Mutating a nanobody against a four-helix bundle protein

The target was a four-helix bundle protein from Flavobacteriales, possibly one domain of a larger chain: MPTDEKFGLTSQMKRCAISIPSNIAEGAGRNNPKEFIHFLGIASGSCYELETQLILLSELQMKNNQDIMPTLQHLTEIQKMIYKLKSSLTSKGLESKL

The starting binder was a 114-residue nanobody: QVQLQESGGGLVQAGGSLRLSCAASGSISSADIAGWYRQAPGKQREFVAISVLELLNYAGSVKGRFTISRDNAKNTVYLQMNSLEPEDTAVYYCNVMSARGEYWGQGTQVTVSA

This is the structural model for those sequences.
Amino acid sequence: MPTDEKFGLTSQMKRCAISIPSNIAEGAGRNNPKEFIHFLGIASGSCYELETQLILLSELQMKNNQDIMPTLQHLTEIQKMIYKLKSSLTSKGLESKL
Amino acid sequence: QVQLQESGGGLVQAGGSLRLSCAASGSISSADIAGWYRQAPGKQREFVAISVLELLNYAGSVKGRFTISRDNAKNTVYLQMNSLEPEDTAVYYCNVMSARGEYWGQGTQVTVSA
Repeated sequence: MPTDEKFGLTSQMKRCAISIPSNIAEGAGRNNPKEFIHFLGIASGSCYELETQLILLSELQMKNNQDIMPTLQHLTEIQKMIYKLKSSLTSKGLESKL
Repeated sequence: QVQLQESGGGLVQAGGSLRLSCAASGSISSADIAGWYRQAPGKQREFVAISVLELLNYAGSVKGRFTISRDNAKNTVYLQMNSLEPEDTAVYYCNVMSARGEYWGQGTQVTVSA
């Protein structure tokens, strides 16, 4: 039994959690701002899905709100980072346009 | 503005270990995204490892041998490299992504001899 399932993470939540860094890494490894923006969008979607799963755990009283709040705050920080990074890539894309 | 400097590279025999450090001159938030990439001569830069808060991922070729970590109090990102192979020879680059943009170090050479 995986340790994170033992501590209350579902298989769905585990997949979302892995998808976030995987897609950011895939996008950053490309030399193409439009592709990076695309992968950042996928990572953002995974953040929303994980957030929803965490809120459901709290509503079903499987976890206290205090137990999930730090993770929810971290997901919000990641979403803000993704948004700002996408904005930066759009600006640099304009500068590199020929 | 964040400036990144890698250290810890060098020459090592196959099977050996190295620990790379990436020191940031500016403030790094715990929410900043940190990663390691590498580029061998004549090849495209490739992903090695990434840390998004506590969420970690690795390239398949290094999984189980390399570990990314960070010390937010020291504004430093690390890459522990174990069981090194000649194909790990490359310039290794630190990458940090913050709300203000993406930053790259100048790179540190890692050479693994047979």

Every structure and binding outcome here was computed, not measured. Numbering is sequential along each chain, not by an antibody scheme.

The nanobody began against a largely hydrophobic, helical surface. In CDR2, its I50, V52, L55 and N57 surrounded target P21, with N57 also hydrogen-bonding to target S22, while its L53 lay on target H74 and I78. CDR1 residue I33 touched target I24, and framework F47 touched target A25. In CDR3, M97 met target I24, A28, F36 and L85, and A99 met target K84. Each mutant was made from, and compared with, the best design so far, called the parent sequence.

1. Relative to the starting design, L53→W/N57→K/E102→F was predicted to bind better, and it became the parent sequence. W53 kept the leucine's contacts with target H74 and I78 and added E77. K57 lay against target P21 and S22 without the former hydrogen bond. In CDR3, F102 settled on target A28, F36 and L85, which the glutamate had only grazed. An aromatic ring plausibly suited that nonpolar patch better than a charge, but no single mutation could be credited.

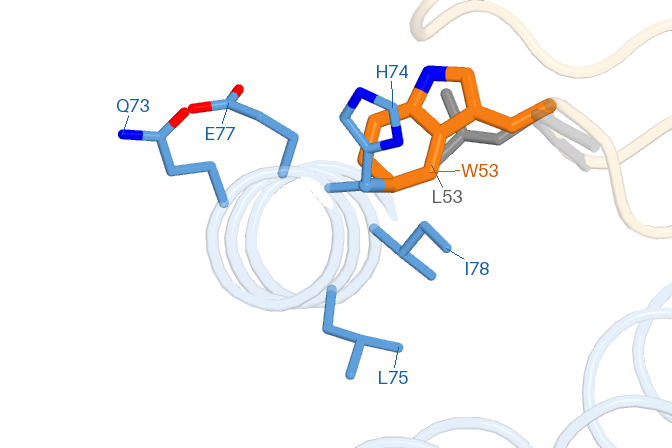
L53→W near target H74, E77 and I78, with the old side chain gray, the new one orange and target residues blue. Here and below, any dashes link polar atoms that lie close in one sampled model; the text counts only contacts that most of the models share.

2. With V52→W, the binder was expected to bind far less tightly. Valine had fitted against target P21 and I78, and the mutant could not be placed reliably. The large indole probably lacked room between those residues.

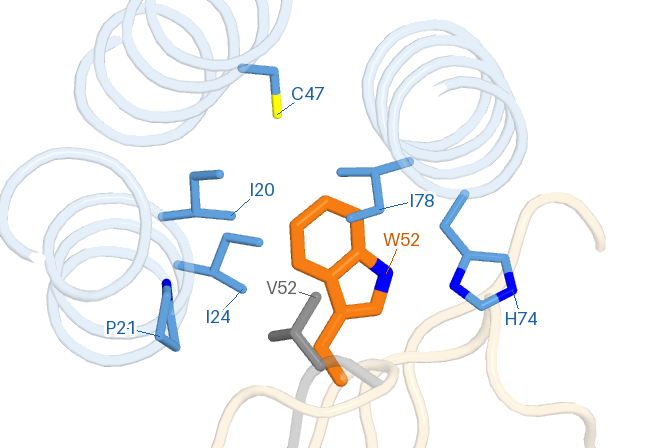
V52→W laid onto the parent's pose, near target P21, I24 and I78.

3. In the L55→I mutant, the predicted hold on the target was weaker. Leucine had covered target A17, I20 and P21, whereas isoleucine gave no trustworthy pose. As the two are isomers, shape seemed to matter here as well as hydrophobicity.

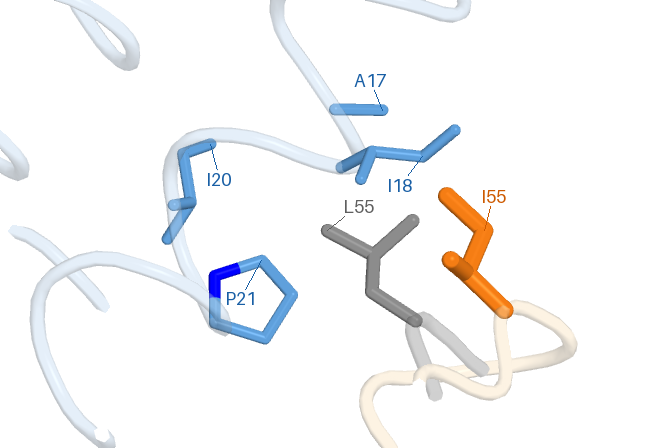
L55→I near target A17, I20 and P21.

4. In this model, L55→N appeared to leave the binder worse at binding, with its position uncertain. Asparagine resembles leucine in outline, but its polar amide was probably a poor partner for target A17, I20 and P21.

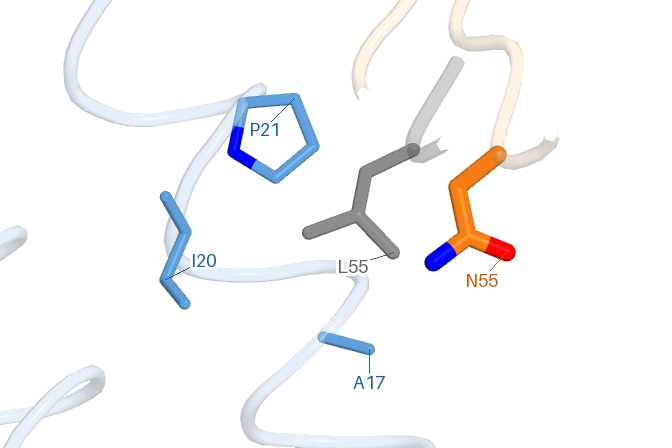
L55→N near target A17, I20 and P21.

5. The thing to know about I33→V/L56→V/S98→Y was that it greatly weakened the predicted interaction. Binder I33 had rested on target I24 and M81, while L56 only brushed target P21 and S98 only grazed target M81. Shortening I33 may have cost packing, but without a dependable structure the three effects could not be separated.

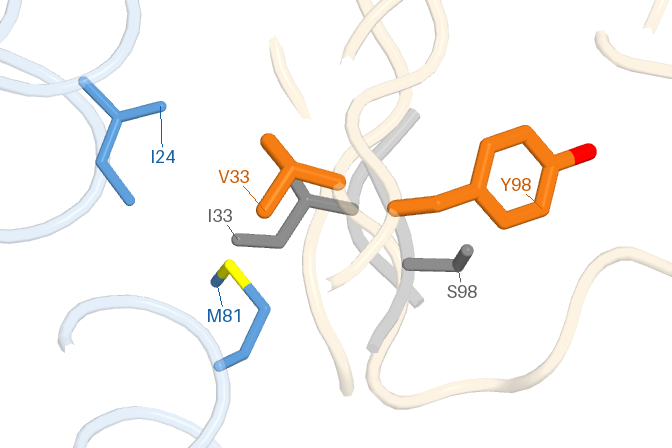
I33→V/S98→Y near target I24 and M81.

6. Relative to the parent sequence, I50→T was predicted to bind far worse, and no convincing pose emerged. Isoleucine had sat on target P21, I24 and A25. Threonine is smaller and carries a hydroxyl, which those nonpolar side chains probably could not satisfy.

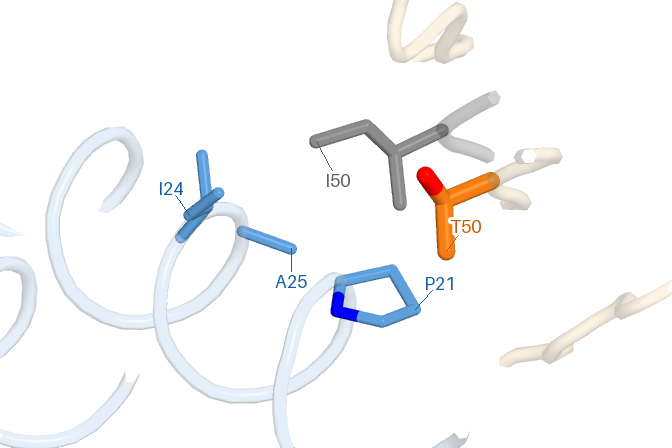
I50→T near target P21, I24 and A25.

7. With D32→Y/V52→F/K57→L, the binder was expected to bind less tightly, and its placement was unresolved. Binder D32 had hardly reached target M81, while V52 and K57 had both touched target P21. Crowding at position 52 would agree with mutant 2, though either companion mutation might have contributed.

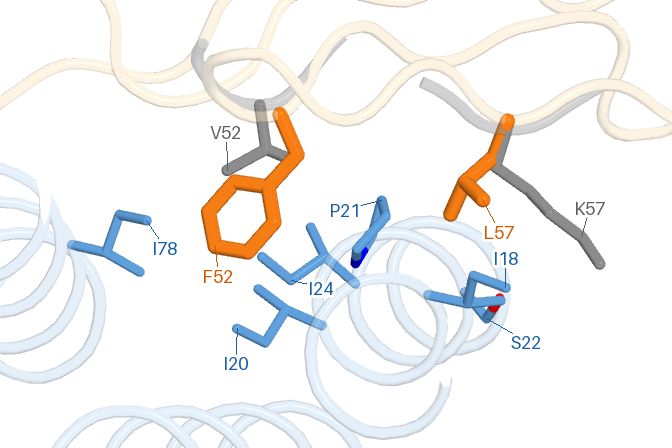
V52→F/K57→L laid onto the parent's pose, near target P21, S22 and I78.

8. In the M97→I mutant, the modelled hold was weaker. Methionine had reached target I24, F36 and L85, but isoleucine kept only I24 and picked up M81. Binder I50 also lost target I24, and binder L55 lost target I20 and P21. A long, flexible chain apparently fitted this spot better than a branched one.

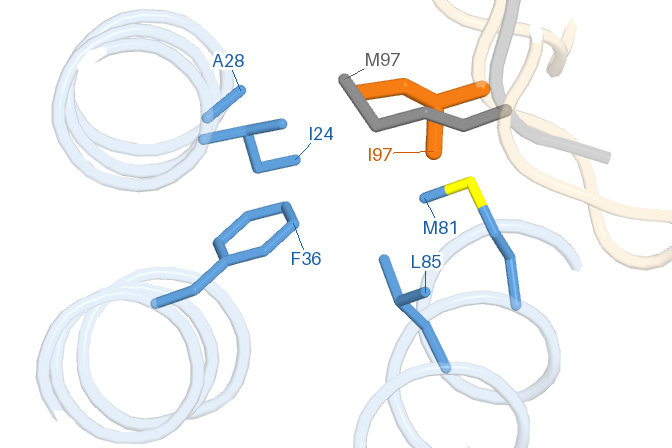
M97→I near target I24, F36, M81 and L85.

9. In this model, L56→V appeared to leave the binder much worse at binding, with no reliable pose. Leucine had scarcely touched target P21, so the contacts did not explain the loss, although an effect on CDR2's shape was possible. This mutation alone could have accounted for mutant 5.

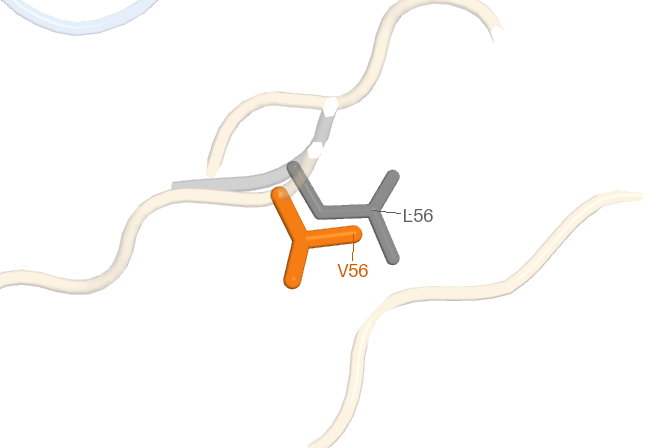
L56→V, with no target residue close enough to draw.

10. The thing to know about R100→E was that it strengthened the predicted interaction, so it joined the parent sequence. Neither side chain at this CDR3 position made a lasting contact with the target. The charge reversal may have acted at a distance, but the contacts offered no explanation.

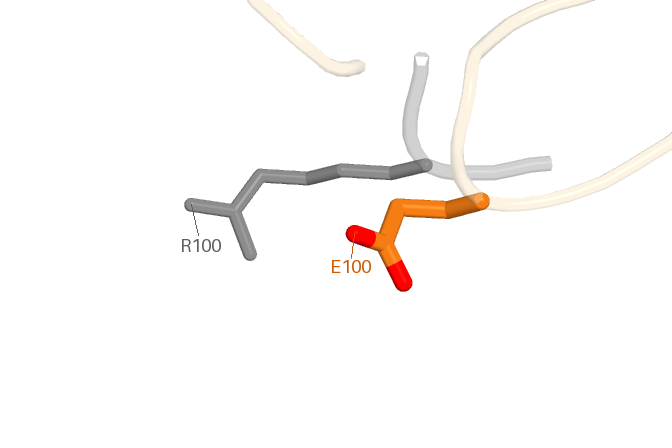
R100→E, with no target residue close enough to draw.

11. Relative to the new parent sequence, V52→A/L55→Y/F102→Y was predicted to bind far worse. A52 kept target P21 but lost I24 and I78. Y55 traded target I20 for I18, and Y102 traded target A28 for L85. Binder Y37 gained target A28, but binder W53 lost target E77, K57 lost target P21, and E54 lost its hydrogen bond to target H74. A gap left by the small alanine was one possible cause among several.

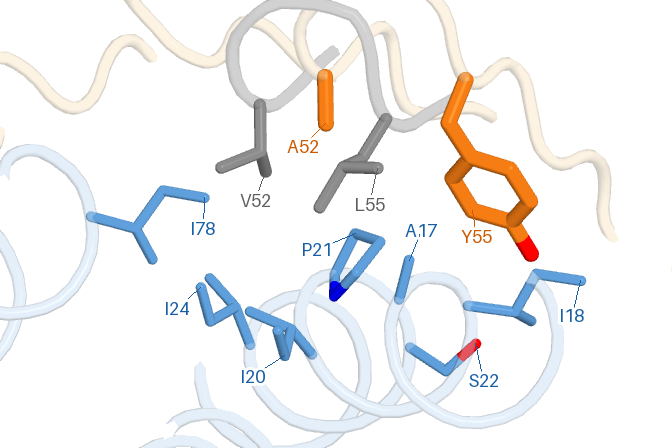
V52→A/L55→Y near target I18, I20, P21, I24 and I78.

12. With I33→V/L55→G/S98→R, the binder was expected to bind far less tightly, and it could not be positioned with confidence. Glycine removed the side chain that had covered target I20 and P21, valine shortened the one on target I24, and arginine put a charge near target M81 and L85. Any of these could have hurt.

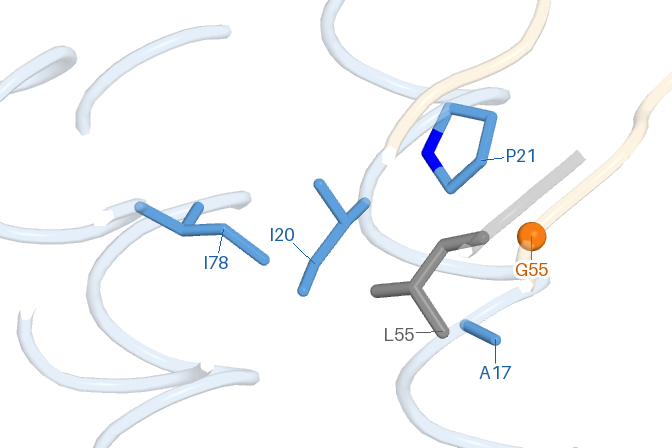
L55→G near target A17, I20 and P21.

13. In the K57→R mutant, the predicted hold was much weaker. Arginine kept lysine's contacts with target P21 and S22 and even added a hydrogen bond to S22. The contacts left the decline unexplained, a reminder that an extra hydrogen bond need not improve a design.

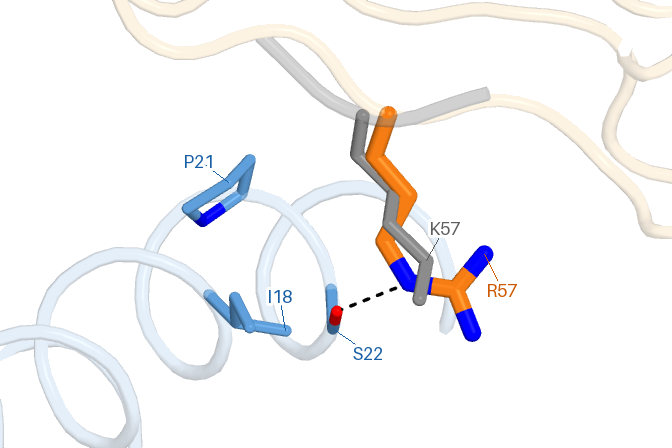
K57→R near target P21 and S22.

14. In this model, L55→I/M97→Y/S98→T appeared to leave the binder much worse at binding. I55 exchanged target I20 for A17, Y97 gave up target I24 and A28 for M81, and T98 stayed marginal. The whole binder shifted, costing W53 its contact with target E77, F102 its contact with target A28, and E54 its bond to target H74. The rigid ring at 97 may have displaced it, though L55→I had already been unfavorable alone.

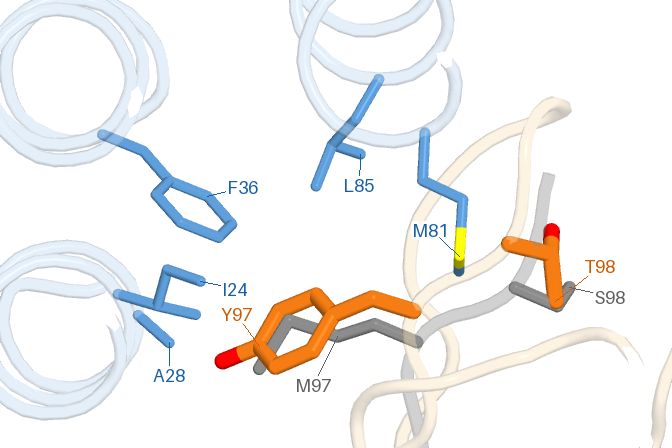
M97→Y/S98→T near target I24, A28, M81 and L85.

15. The thing to know about L56→F was that it weakened the predicted interaction. Like leucine, phenylalanine only skimmed target P21. Binder I33 gained target M81, but W53 lost target E77, M97 lost target L85, and E54 lost its bond to target H74. As with valine here, the effect seemed indirect.

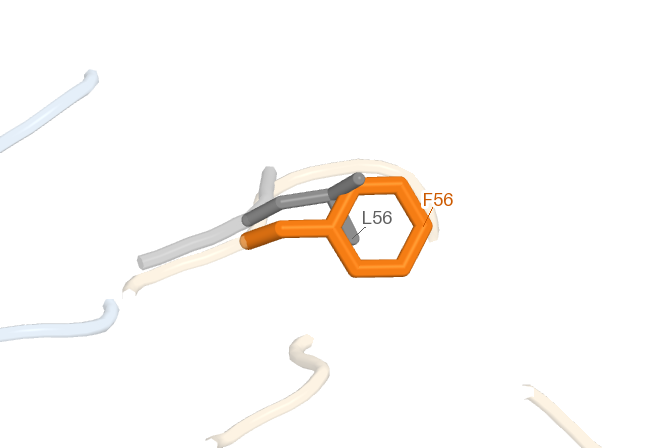
L56→F, with no target residue close enough to draw.

16. Relative to the parent sequence, V52→Q/K57→N/S98→Y was predicted to bind far worse. Q52 kept only target I78, N57 left target P21 for I18 while hydrogen-bonding to S22, and Y98 remained peripheral. Binder I33 and L55 gained target M81 and A17, respectively, but binder Y37, F47 and I50 lost target G29, A25 and I24. Polar glutamine may have disturbed the hydrophobic center, though it was not tested alone.

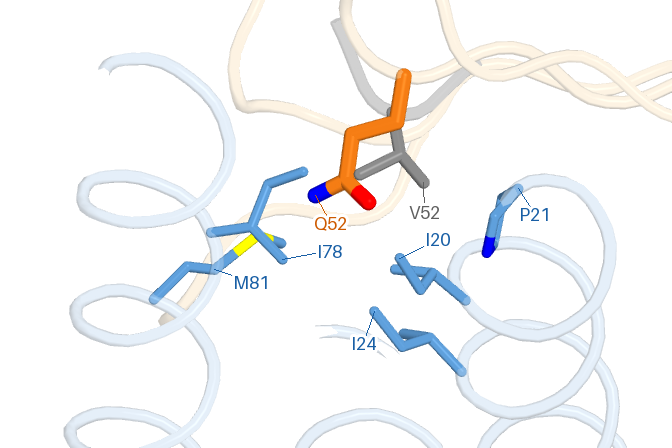
V52→Q near target P21, I24 and I78.

17. With L55→F, the binder was expected to bind more tightly, and the mutation was carried forward. Leucine had touched target I20 and P21. Phenylalanine gave up I20 but kept P21 and reached target A17, L50, L75 and I78, apparently filling a hydrophobic recess between helices. Tyrosine had not reached that recess in mutant 11, perhaps because of its hydroxyl or the accompanying mutations.

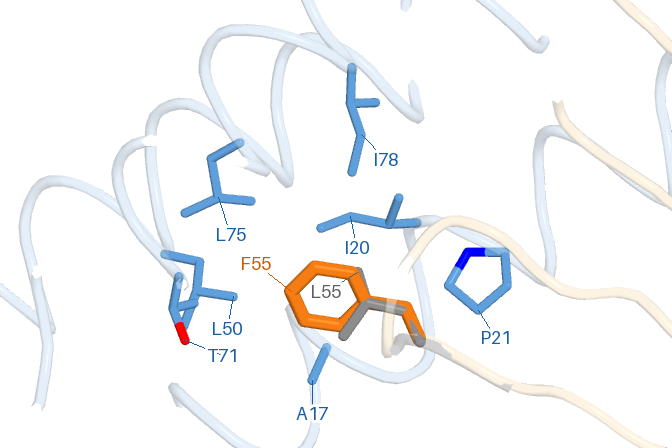
L55→F near target A17, P21, L50, L75 and I78.

18. In the S98→T/A99→L/G101→K mutant, the modelled hold was much weaker. L99 pressed on target M81, which alanine had only approached, and binder K57 regained target S22. However, T98 and K101 lost the faint contacts their predecessors had made with target L85. These small changes did not explain so large a drop, though replacing glycine may have strained CDR3.

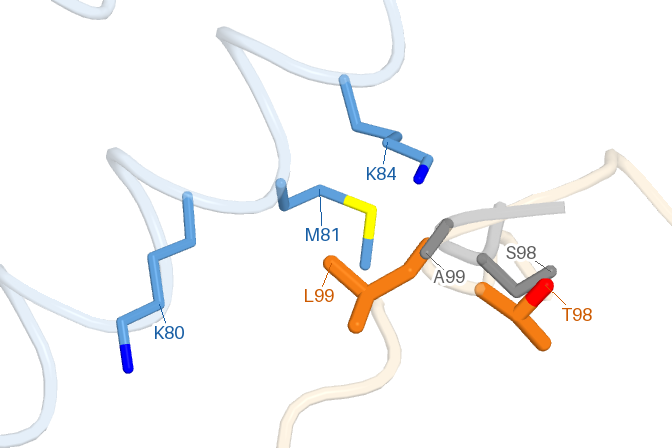
S98→T/A99→L near target M81 and K84.

The best design was mutant 17, which carried L53→W/L55→F/N57→K/R100→E/E102→F. It was predicted to bind far better than the starting design, with a confidently modelled interface.

Its sequence was: QVQLQESGGGLVQAGGSLRLSCAASGSISSADIAGWYRQAPGKQREFVAISVWEFLKYAGSVKGRFTISRDNAKNTVYLQMNSLEPEDTAVYYCNVMSAEGFYWGQGTQVTVSA

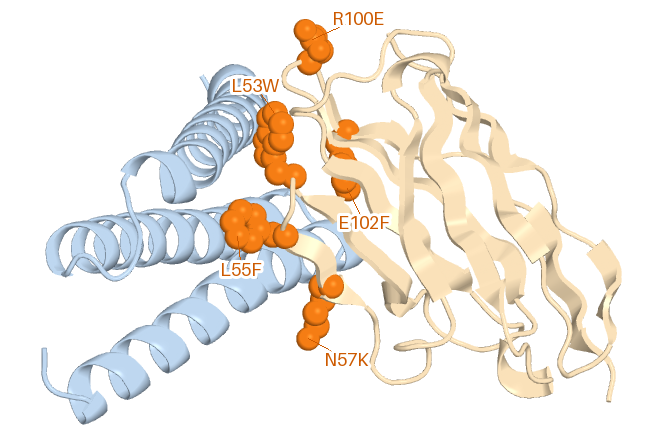
The final complex, with the target pale blue, the binder pale orange and side chains that differ from the start as orange spheres.

Against this target, the predictions favored closely fitted hydrophobic side chains around target P21, I24 and I78: isoleucine at binder position 50, compact valine at 52, and phenylalanine at 55 reaching toward target L50 and L75. Flexible M97 and aromatic F102 covered the patch formed by target A28, F36 and L85. Around these, binder W53 lay on target H74, E77 and I78, E54 hydrogen-bonded to target T71 and H74, and framework Y37 bonded to the backbone of target A25. The predictions also preferred leucine at binder position 56, lysine over arginine at 57, and glutamate over arginine at 100, for reasons the contacts did not reveal. They argued against small polar residues at 50 or 55, great bulk at 52, isoleucine at 55 or 97, and assuming that a residue with little target contact was free to change.